# Substitutions in an antibody Fv against HypA

The target is the hydrogenase maturation factor HypA from Limnothrix: MHELGITQELVRLALAQAQGAPIRRLGLAVGALSGISTEAIAFCFGPCAMGTALEGAELDITIVPGRARCHHCGRDFPLDDVVGICPHCNSLDWAIEAGQDLILKTLEIIPCA

Starting Fv, with heavy chain (HC) and light chain (LC) each numbered sequentially: VH: QVQLQESGPGLVAPSQSLSITCTVSGFSLTSNQVNWVRQPPGKGLEWLGMINANGETDYNSALKSRLSISKDNSKSQVFLKMNSLHTDDTARYYCARESSSSLDYWGQGTTLTVSS VL: DIVLTQSPASLSASVGETVTITCRASGNVNKYFAWYQQKQGKSPQLLVYSASYLADGVPSRFSGSGSGTQYSLKINSLQPEDFGSYYCQHNLGDQLTFGGGTKLEIK

All structures and binding changes here are computed by a model, not measured.

Trial 1. LC S50->Y is predicted to strengthen binding. In CDR-L2, the serine rests against target P78, whereas the tyrosine extends over target P78, L79 and D80 and hydrogen-bonds to D80. Nearby, LC K31 gains a salt bridge to target D80, and LC Y32 a hydrogen bond to the backbone of target P78. The ring probably helps by covering surface that serine cannot reach. This design becomes the parent.

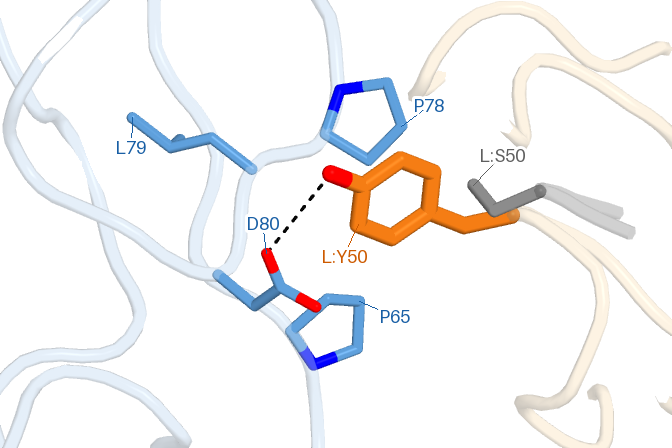
LC S50->Y with target P65, P78, L79 and D80, showing the old side chain in gray, the new one in orange and target residues in blue. Here and below, any dashes link polar atoms that lie close in one sampled model; only those that persist from model to model count as bonds in the text.

Trial 2. HC S31->W leaves predicted binding about the same. This CDR-H1 position hydrogen-bonds to target R69 through its backbone, so the bond survives the change of side chain. The indole also lies against R69, with no evident benefit, and the parent keeps serine.

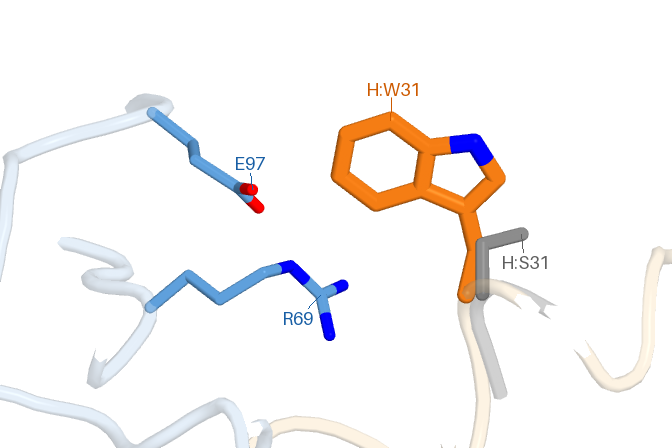
HC S31->W beside target R69 and E97.

Trial 3. LC Y50->R is predicted to weaken binding. Arginine still touches target P78 and forms a salt bridge with D80, but gives up the ring's packing on L79 and D80. The bonds from LC K31 to target D80 and LC Y32 to target P78 disappear, as does the contact of LC Y49 with target P65. New hydrogen bonds from HC Q33 to target D76 and LC Y53 to target D80 apparently do not compensate. Arginine may merely displace an existing charge partner while covering less surface. Tyrosine stays.

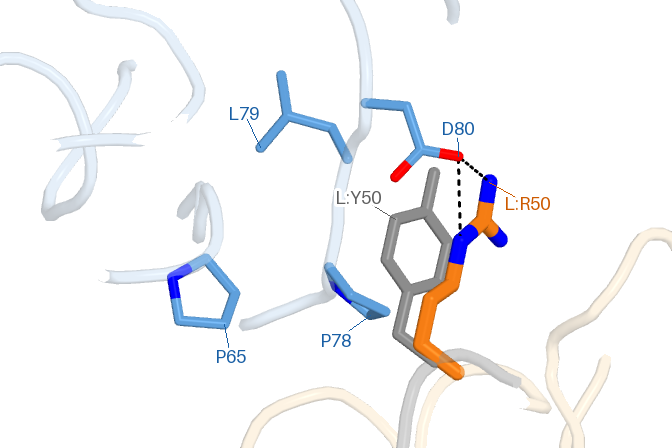
LC Y50->R with target P65, P78, L79 and D80.

Trial 4. With LC D56->N, predicted binding hardly moves. The CDR-L2 aspartate forms a salt bridge with target K105, while the neutral amide finds no lasting contact. That bridge seems to be worth little, as is common for charge pairs exposed to water. The parent is unchanged.

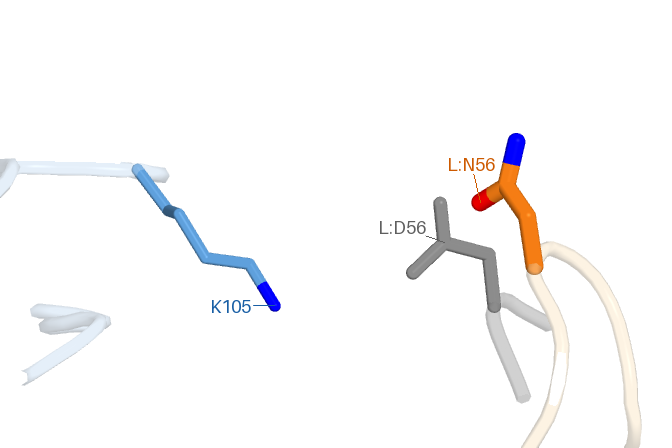
LC D56->N near target K105.

Trial 5. HC S99->N + LC Y53->E is predicted to weaken binding. At HC 99 in CDR-H3, either residue only grazes target R67 and D76. In CDR-L2, the tyrosine lies along target I63, V64 and P65, but glutamate reaches only P65. LC Y49 also loses target P65, while HC Q33 gains a hydrogen bond to target D76. Replacing a ring with a charge on this nonpolar stretch is a plausible cost, though neither substitution is tested alone. Both are dropped.

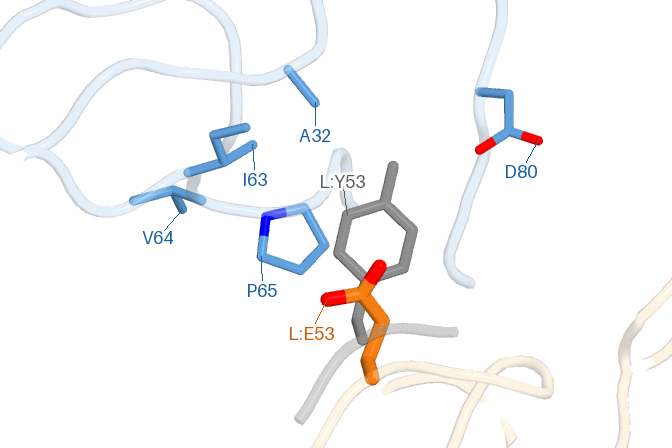
LC Y53->E with target A32, I63, V64, P65 and D80.

Trial 6. LC Y50->F makes no appreciable difference to predicted binding. Phenylalanine lacks the hydroxyl that bonds to target D80, yet still covers target P78, L79 and D80 and also touches P65. This suggests that the ring supplies most of this position's value. The parent retains tyrosine.

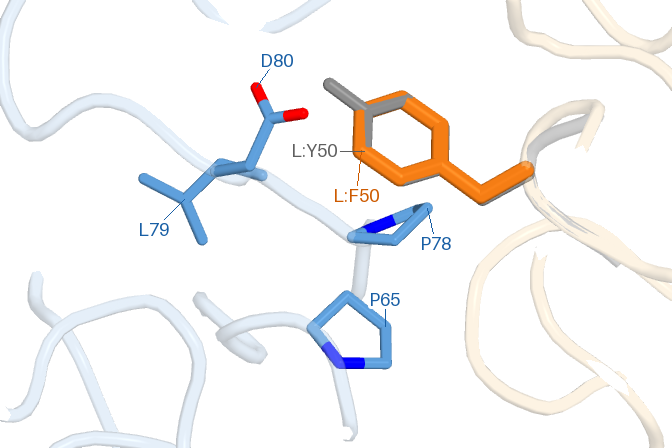
LC Y50->F among target P65, P78, L79 and D80.

Trial 7. The model predicts that LC L92->G weakens binding. The CDR-L3 leucine sits against target P87, and glycine has no side chain to take its place. Neighbouring LC G93 loses its backbone hydrogen bonds to target P87 and H88, and HC D58 its salt bridge to target R75, although LC N91 now touches target H88. Leucine may both provide packing and hold the loop in a shape that flexible glycine does not maintain. It remains in the parent.

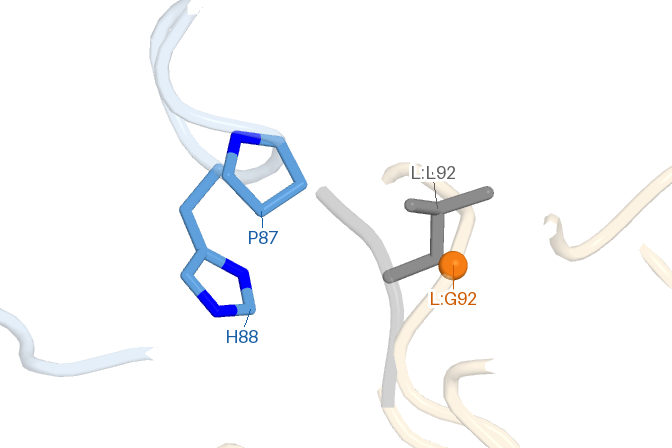
LC L92->G beside target P87 and H88.

Trial 8. HC N54->K is predicted to leave binding much as it is. The CDR-H2 asparagine skims target H72, C73 and G74, and the longer lysine hydrogen-bonds to the backbone of target H71 and H72. The cost of ordering and desolvating lysine may cancel those bonds. It is not carried forward.

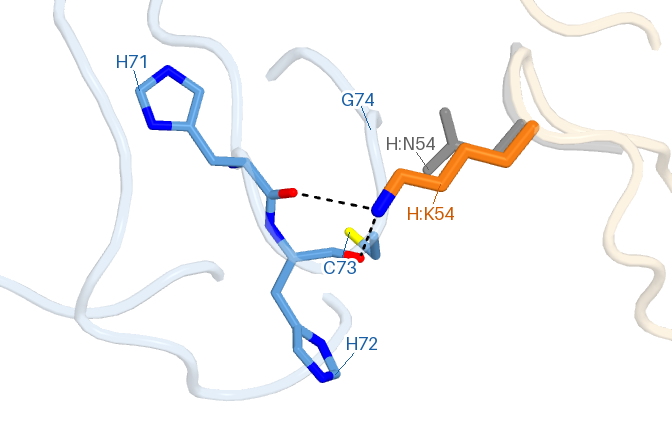
LC-paired heavy-chain substitution HC N54->K with target H71, H72, C73 and G74.

Trial 9. Predicted binding holds steady with HC S99->K. Where serine makes only glancing contact with target R67 and D76, lysine leans on R67 and brings its positive charge near target R67 and R69. Packing and repulsion may offset each other. Serine is kept.

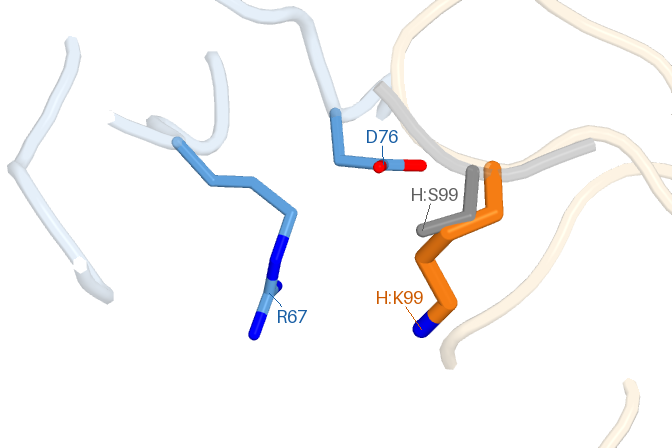
HC S99->K near target R67 and D76.

Trial 10. HC A53->L has little effect on predicted binding. The CDR-H2 alanine scarcely reaches target G74, while leucine settles against both R69 and G74. This fairly polar patch may offer little reward for a hydrophobic group, and the parent stands.

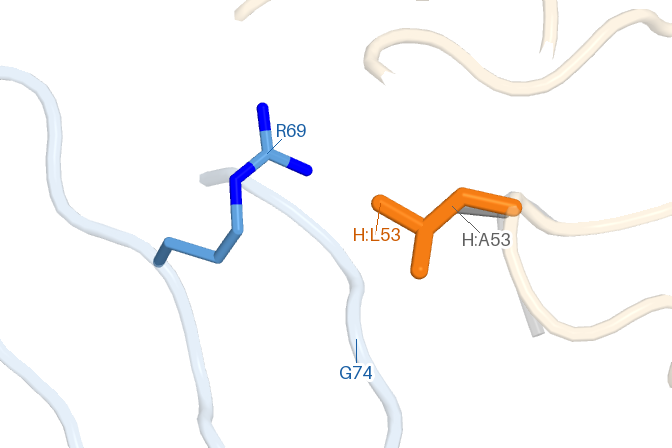
HC A53->L with target R69 and G74.

Trial 11. LC N91->D is predicted neither to strengthen nor to weaken binding. In CDR-L3, a hydrogen bond to target R75 becomes a salt bridge, and elsewhere LC Y53 gains a hydrogen bond to target D80. Target R75 already pairs with HC D58 and HC E98, so another acid may be redundant. Asparagine stays.

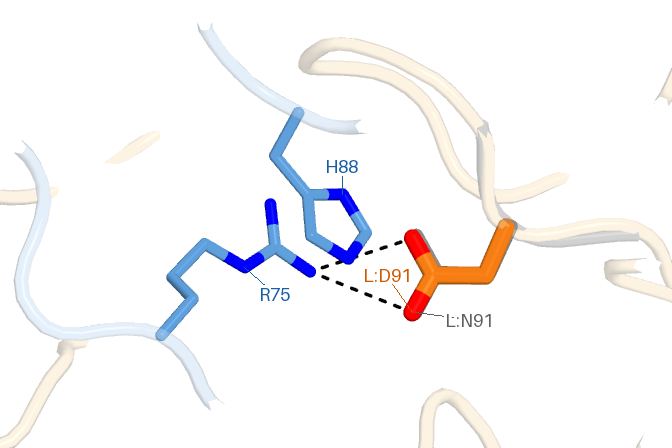
LC N91->D beside target R75 and H88.

Trial 12. After HC A53->I, predicted binding is level with the parent. Like leucine, isoleucine turns a faint contact with target G74 into packing against R69 and G74. Neither branching pattern helps, which suggests that aliphatic bulk matters little here. Alanine is retained.

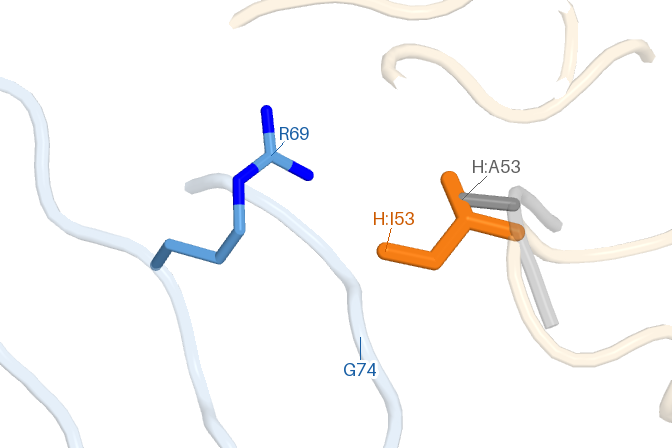
HC A53->I with target R69 and G74.

Trial 13. Together, HC S31->D + LC Y50->K are predicted to weaken binding. The aspartate simply preserves the backbone hydrogen bond to target R69. The lysine touches target P78 and pairs with D80, but the ring's packing on L79 and D80 goes, along with the salt bridge from LC K31. HC Q33 and LC Y53 gain hydrogen bonds to target D76 and D80, respectively. The resemblance to trial 3 points to loss of the ring, although the pair does not isolate it. Neither substitution is kept.

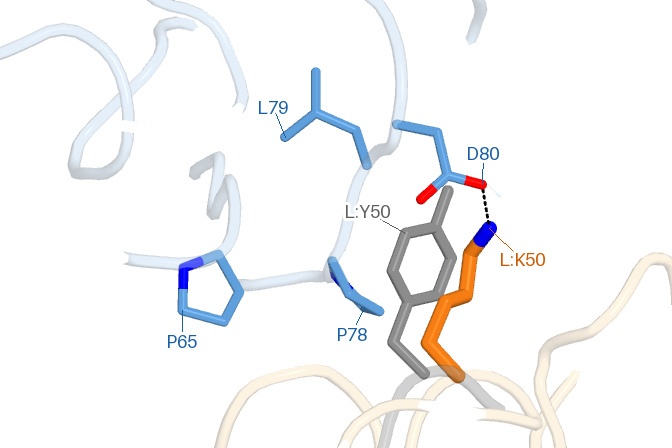
LC Y50->K with target P65, P78, L79 and D80.

Trial 14. HC S101->G + LC D56->W is predicted to strengthen binding. In CDR-H3, glycine gives up serine's hydrogen bond to target H88 and only brushes P78. Tryptophan exchanges the salt bridge to target K105 for broad packing across the strand residues G27, L28, A29, T62, K105 and T106. Hydrogen bonds form from HC Q33 to target D76 and LC Y53 to target D80, while that from LC Y32 to target P78 is lost. The newly covered surface is a likely source of the gain, but this trial alone cannot divide the credit. Both substitutions enter the parent.

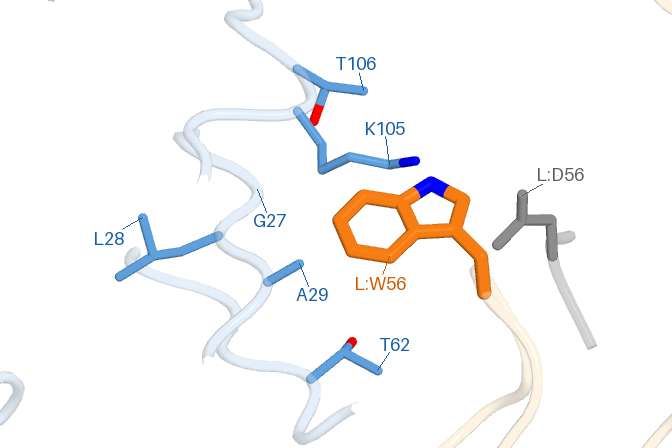
LC D56->W with target G27, L28, A29, T62, K105 and T106.

Trial 15. LC Y49->L, in the framework just before CDR-L2, is predicted to strengthen binding. Both side chains rest on target P65. HC Q33 loses its hydrogen bond to target D76, and LC Y50 loses a contact with target P65, so the contacts do not explain the gain. Leucine is carried into the new parent.

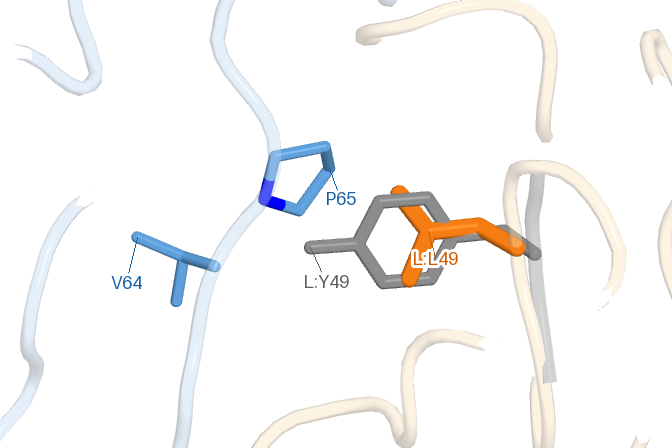
LC Y49->L beside target V64 and P65.

Trial 16. LC W56->N is predicted to weaken binding. Asparagine hydrogen-bonds to target K105, and HC Q33 regains its bond to target D76, but the indole's cover of target G27, L28, A29, T62 and K105 is gone. Since asparagine and aspartate fare alike in trial 4, this supports tryptophan as a source of the gain in trial 14. The parent keeps it.

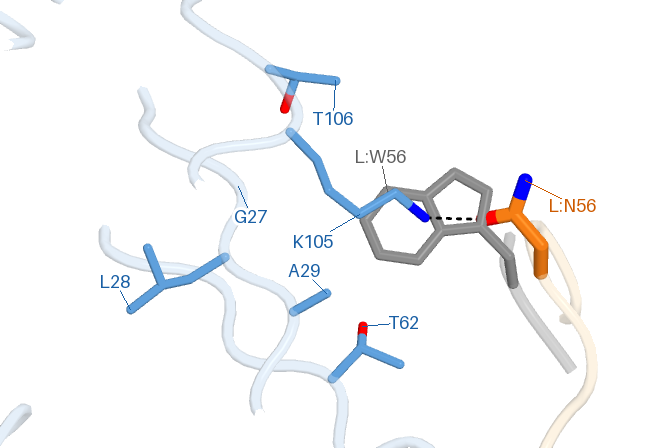
LC W56->N with target G27, L28, A29, T62, K105 and T106.

The best design carries HC S101->G + LC Y49->L + LC S50->Y + LC D56->W and is predicted to bind far more strongly than the starting Fv: VH: QVQLQESGPGLVAPSQSLSITCTVSGFSLTSNQVNWVRQPPGKGLEWLGMINANGETDYNSALKSRLSISKDNSKSQVFLKMNSLHTDDTARYYCARESSGSLDYWGQGTTLTVSS VL: DIVLTQSPASLSASVGETVTITCRASGNVNKYFAWYQQKQGKSPQLLVLYASYLAWGVPSRFSGSGSGTQYSLKINSLQPEDFGSYYCQHNLGDQLTFGGGTKLEIK

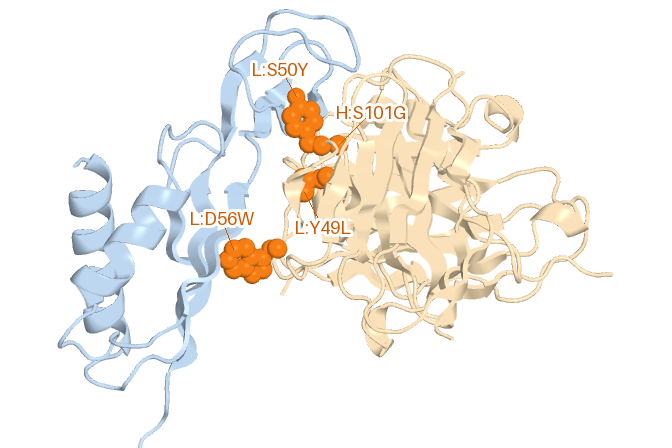
The final complex, with the target in pale blue, the binder in pale orange and side chains that differ from the start as orange spheres.

Against HypA, the predictions favor broad aromatic packing from CDR-L2: tyrosine or phenylalanine at LC 50 over target P78, L79 and D80, and tryptophan at LC 56 on the strands around target A29 and K105. Tyrosine at LC 53 probably suits target I63 to P65, though the evidence comes from a paired substitution. Leucine is preferred to tyrosine at LC 49, and to glycine at LC 92, where it meets target P87. The separate value of HC G101 is unknown.

The modelled polar contacts include HC D58 and HC E98 pairing with target R75, LC K31 pairing with target D80, and backbone hydrogen bonds from HC S100 to target D76 and LC G93 to target P87 and H88. The added bulk or charge tried singly at HC 31, 53, 54 and 99 and at LC 91 brings no predicted gain. The predictions disfavor trading the CDR-L2 rings for charged or small polar side chains, even when a new salt bridge or hydrogen bond results.